Human contactin-associated protein 1 helps organize the junctions between axons and their myelin. The target here was its F5/8 type C domain, at a site made of several strands and their neighboring loops, and the binder was a nanobody.

Target sequence: CDEELVGPLYARSLGASSYYSLLTAPRFARLHGISGWSPRIGDPNPWLQIDLMKKHRIRAVATQGSFNSWDWVTRYMLLYGDRVDSWTPFYQRGHNSTFFGNVNESAVVRHDLHFHFTARYIRIVPLAWNPRGKIGLRLGLYGC

Starting nanobody: QLQLVESGGGLVQPGGSLRLSCAASGFNFRYFWMAWVRQPHGKGLEYIATINFDGSNLYYSDSVKGRFTISRDNAKNTLYLQMNSLKPEDTAMYYCARLLDPDTREIDYKGQGTQVTVSS

Numbering runs sequentially along each chain, without an antibody scheme. The target's strands presented hydrophobic M77, L79, V125 and L127 alongside positively charged R75, while its loops supplied N45 and a stretch from W87 to T98. All structures and binding outcomes were computed by a model, not measured.

The first variant was N28T/Y31W. The binder's N28 had hydrogen-bonded through its backbone to target N45, and Y31 had rested against target L79, W87 and P89. Predicted binding improved slightly, making this the best design so far. T28 kept the backbone bond and added a side-chain bond to N45, while W31 settled on L79 and V125. Either the extra bond or the larger ring could have helped.

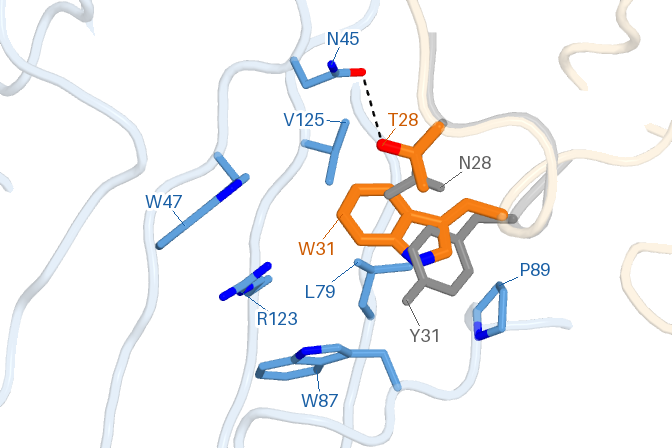
N28T/Y31W near target N45, L79 and V125, with old side chains gray, new ones orange and target residues blue. In every panel, a dashed line is a polar contact in that particular model; only those that persist from model to model count as bonds in the text.

N57D/D108N changed a residue that grazed target Y91 and another with no lasting contact. Predicted binding was essentially unchanged, so neither edit was kept. D57 gained a hydrogen bond to Y91 and a salt bridge to target R93, but bonds to target N45 and G94 were lost elsewhere, perhaps cancelling the gain.

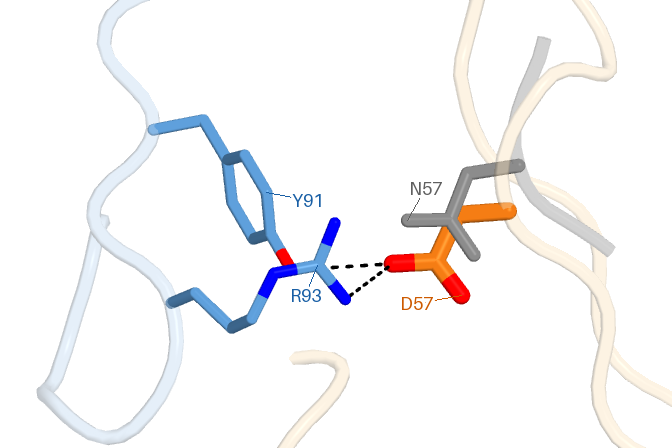
N57D beside target Y91 and R93.

G26W/L100Y replaced a glycine that skimmed target P44 and N45 and a leucine whose backbone bonded to target T98. The variant scored far below the best design so far and was dropped. The model could not place it reliably, so its contacts offered no explanation, though either bulky ring might have lacked room.

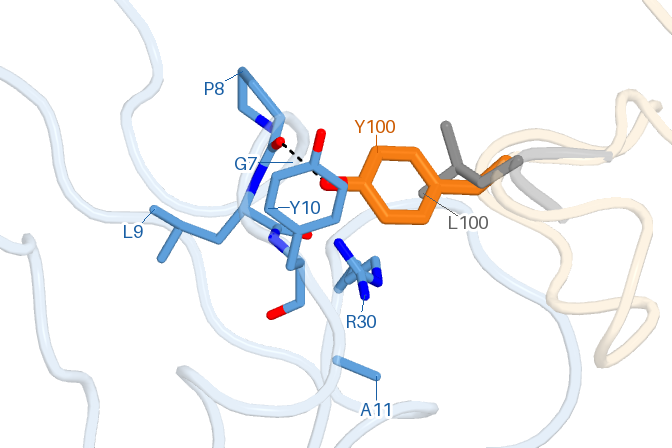
L100Y near target Y10 and R30, with the old binder overlaid on the new pose.

W31F shrank the ring lying on target L79 and V125. Computed binding probably went down, and tryptophan stayed. F31 touched target L79, W87 and P89, as the original tyrosine had, and the binder's T28 lost its bonds to target N45. Reaching V125 may require the larger ring.

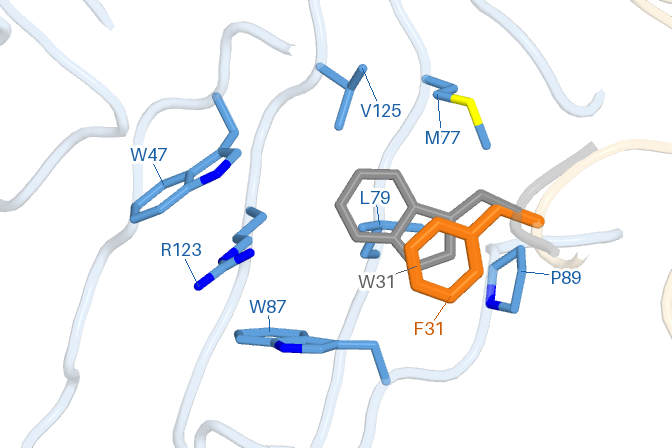
W31F among target L79, W87, P89 and V125.

L100I altered the branching of the residue whose backbone bonded to target T98. It scored about level with the best design so far and was not adopted. I100 kept that bond and leaned on target L127, but the other contacts were a mix of gains and losses that may have balanced out.

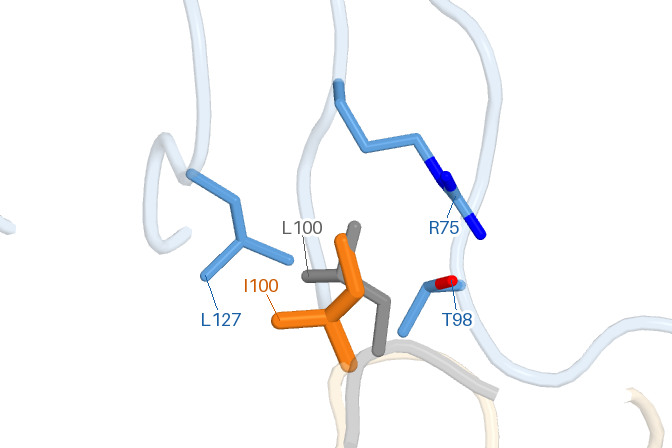
L100I with target R75, T98 and L127.

In F27S/T104S, both old residues had only light contacts, F27 with target P44 and N45, and T104 with target N96. Predicted binding was sharply reduced, and the pair was discarded. No dependable binding arrangement emerged. F27 might support the nanobody's own loop, although its effect was not isolated.

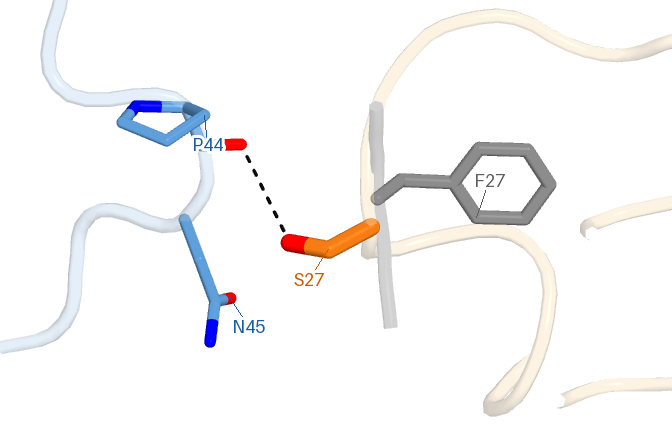
F27S near target P44 and N45.

D103Q/E106Y removed two negative charges: D103 had hydrogen-bonded to the backbone of target G94, and E106 had formed a salt bridge with target R75. By the model, the variant was far less likely to bind, and it was set aside. Its position on the target was uncertain, but depriving R75 of a charged partner was a plausible cause.

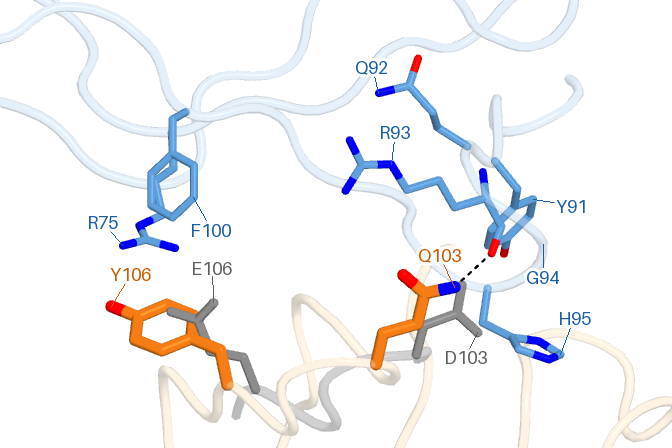
D103Q/E106Y with target R75, G94 and H95.

F27H/W31I changed the phenylalanine brushing target P44 and N45 and the tryptophan covering target L79 and V125. Computed binding fell steeply, and neither edit survived. The model settled on no clear complex. This fitted a need for either original ring, or for both.

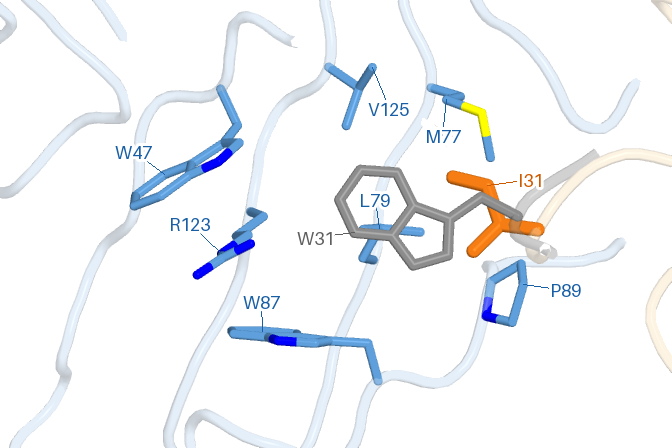
W31I among target M77, L79 and V125.

T28N/L58K reverted the threonine bonded to target N45 and replaced a leucine with no stable target partner. Predicted binding held about steady, leaving the best design so far in place. N28 only grazed N45, and K58 found no partner. Either the N45 bonds mattered little, or new contacts, such as binder Y59 with target R93, compensated.

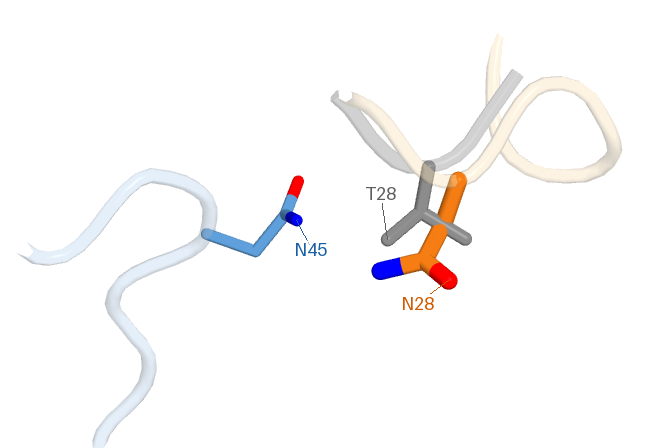
T28N beside target N45.

D103L put a hydrophobic side chain in place of the aspartate bonded to the backbone of target G94. Predicted binding improved greatly, and this became the best design so far. L103 lay along target G94, H95 and N96, while the binder's D101 gained packing against N96 and hydrogen bonds to the backbone of target S97 and T98. Leucine is easier to bury than a charged group, which probably let the two loops fit together more closely.

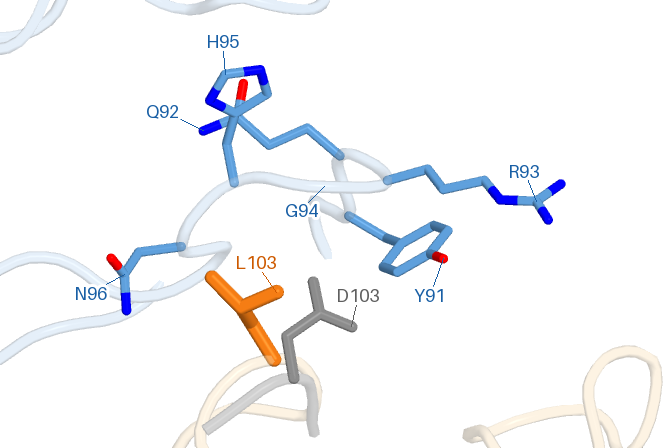
D103L against target G94, H95 and N96.

With L103 carried forward, R30W/D101T changed an arginine that skimmed target P89 and the aspartate now hydrogen-bonded to target N96, S97 and T98. The variant was far inferior by the score and was rejected. It could not be placed with confidence. Threonine probably could not sustain the carboxylate's bonding network, though the bulk of W30 may also have hurt.

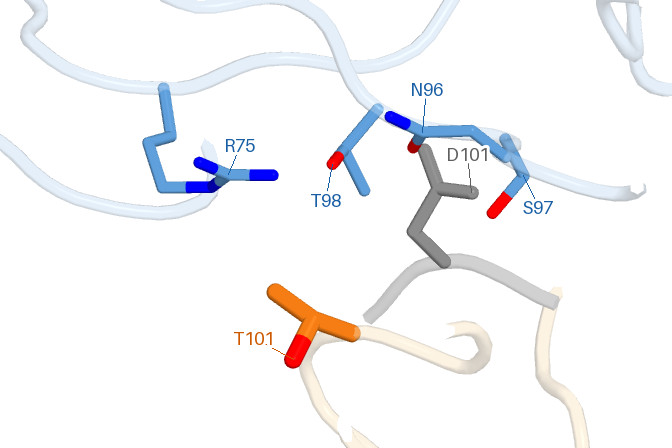
D101T with target R75, N96, S97 and T98.

T28S/W31Y edited the residues that bonded to target N45 and covered target L79 and V125. Computed binding went down, so T28 and W31 remained. S28 held only the backbone bond, and Y31 traded V125 for target W87 and P89. This reversed the contact changes of the first variant, again without separating the two positions.

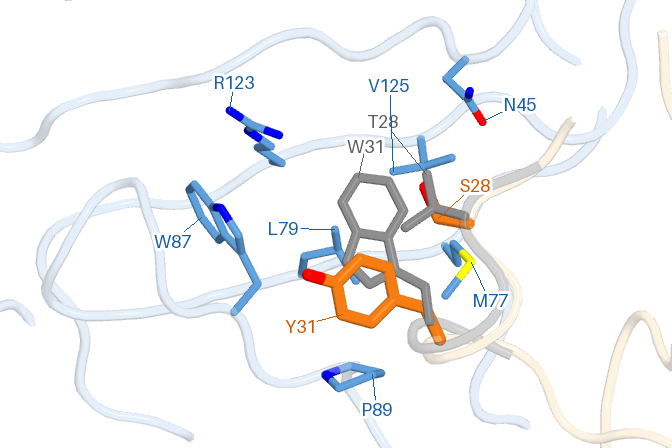
T28S/W31Y near target N45, L79, P89 and V125.

L103G removed the side chain lying along target G94, H95 and N96. It scored below the best design so far, and leucine was retained. Glycine made only glancing contact with target Y91, H95 and S97. This suggested that leucine's own packing mattered, beyond simply removing the aspartate's charge.

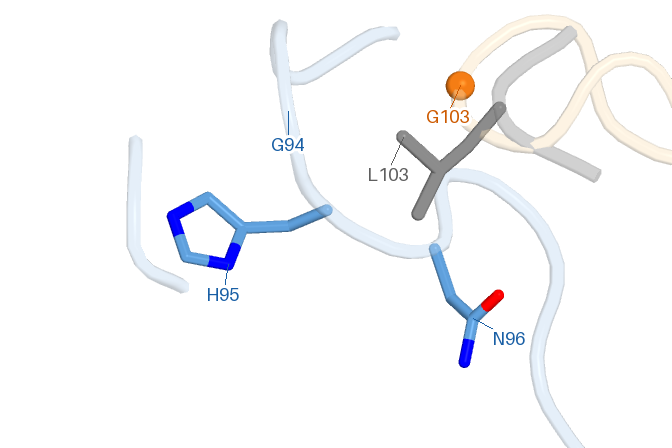
L103G beside target G94, H95 and N96.

G26T/E106Q enlarged the glycine near target P44 and N45 and neutralized the glutamate paired with target R75. Predicted binding was reduced, and the edits were dropped. Q106 had no lasting contact, T26 merely brushed P44, and the binder's backbone lost bonds to target N45 and T98. The missing salt bridge was a likely contributor, but so was the loss of a flexible glycine.

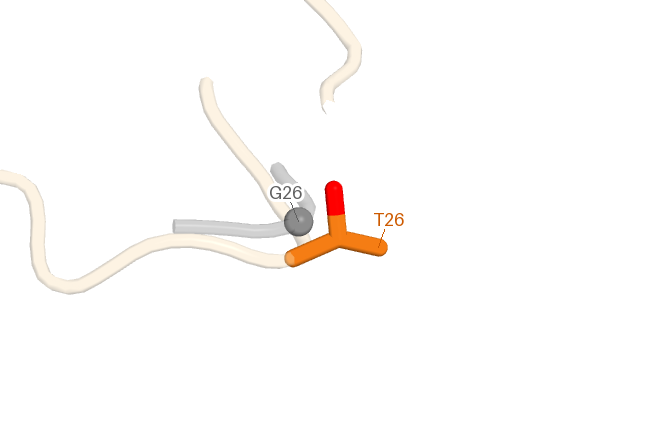
G26T, with no target residue close enough to draw.

R30Q/L58K replaced an arginine lightly touching target P89 and a leucine without a steady contact. By the model, it was probably less likely to bind, and it was not kept. Contacts at both positions stayed the same and did not explain the result, although the binder's L100 lost its packing against target R75.

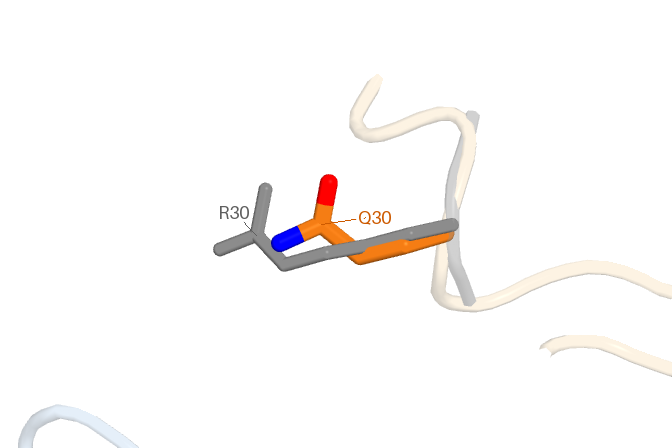
R30Q, with no target residue within drawing range.

W31Y/E106D changed the ring on target L79 and V125 and shortened the acid paired with target R75. The variant was inferior by the score and was discarded. D106 preserved the salt bridge, whereas Y31 again left V125. That made the smaller ring the likelier cause, without clearing the shorter acid.

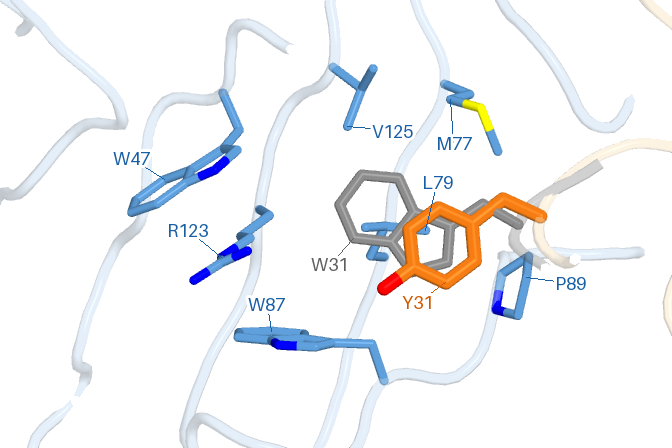
W31Y among target L79, W87, P89 and V125.

P102F replaced the proline nestled against target Y91 and S97. Computed binding dropped sharply, so proline stayed. F102 made no stable contact, and its neighbor D101 lost its packing against target N96 and its bond to the S97 backbone. Proline's compact, rigid ring probably held the binder's loop in a shape that suited those interactions.

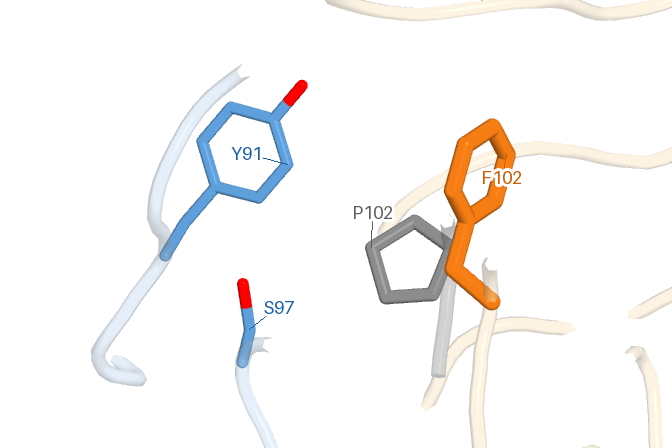
P102F with target Y91 and S97.

F53Y/D101Y changed a phenylalanine resting on target T88 and P89 and the aspartate bonded to target N96, S97 and T98. It scored far below the best design so far and was abandoned. No trustworthy complex was predicted. As with threonine, losing the aspartate's hydrogen bonds was a plausible reason, but a second edit again clouded the picture.

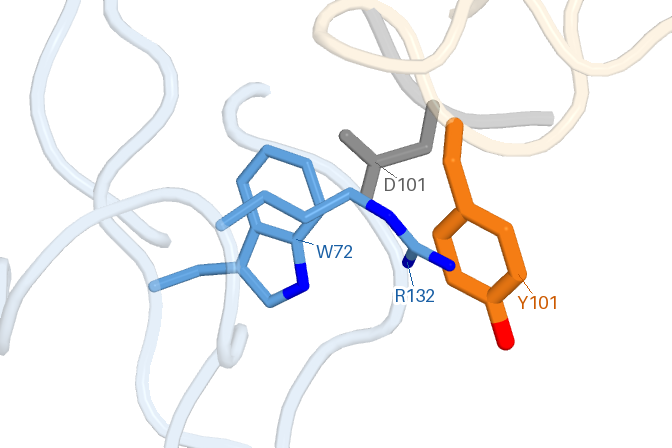
D101Y near target W72 and R132, with the old binder overlaid on the new pose.

L100I/D108Q changed the leucine that touched target R75 and L127 and bonded to target T98, along with an aspartate lacking a steady partner. Predicted binding improved, and both edits were kept. I100 preserved the leucine's contacts, Q108 hydrogen-bonded to the L127 backbone, and the binder's F53 gained contact with target Y91. Glutamine's reach may have been the key, since the shorter N108 had only grazed L127 and L100I alone had been neutral, though both were tried before D103L.

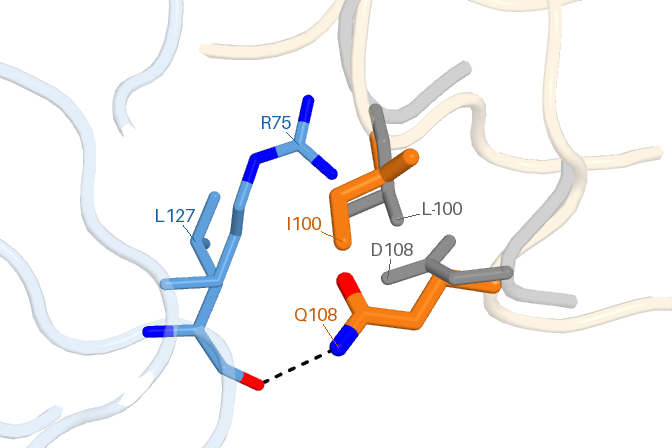
L100I/D108Q beside target R75 and L127.

The best design overall carried N28T/Y31W/L100I/D103L/D108Q. It scored far above the starting nanobody, and its interface was predicted with confidence.

Final nanobody: QLQLVESGGGLVQPGGSLRLSCAASGFTFRWFWMAWVRQPHGKGLEYIATINFDGSNLYYSDSVKGRFTISRDNAKNTLYLQMNSLKPEDTAMYYCARLIDPLTREIQYKGQGTQVTVSS

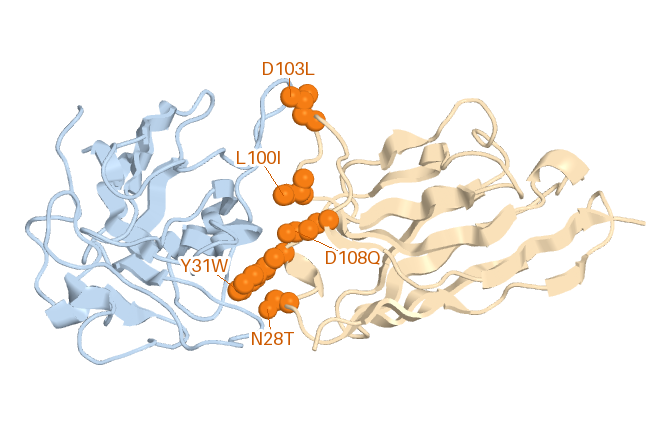
The final complex, with the target pale blue, the binder pale orange and side chains that differ from the start as orange spheres.

Against this target, the predictions favored a binder loop fitted closely to target G94 through T98. The clearest evidence was for hydrophobic leucine at binder position 103 and proline at 102, each tested by single edits. Paired edits also pointed to aspartate at 101 for hydrogen bonds to that target loop, an acid at 106 facing target R75, and isoleucine at 100 with glutamine at 108 beside target L127.

Elsewhere, the predictions leaned toward tryptophan at binder position 31, over target L79 and V125, with weaker support for threonine at 28. The binder's aromatic F32, W33 and F53 covered target M77, L127, P89 and Y91, though none was edited alone. By the model, the changes to avoid were a smaller side chain at 31, a bulky ring at 102 and glycine at 103, and, less certainly, replacing the binder's G26, F27 or D101 or removing the charge at 106.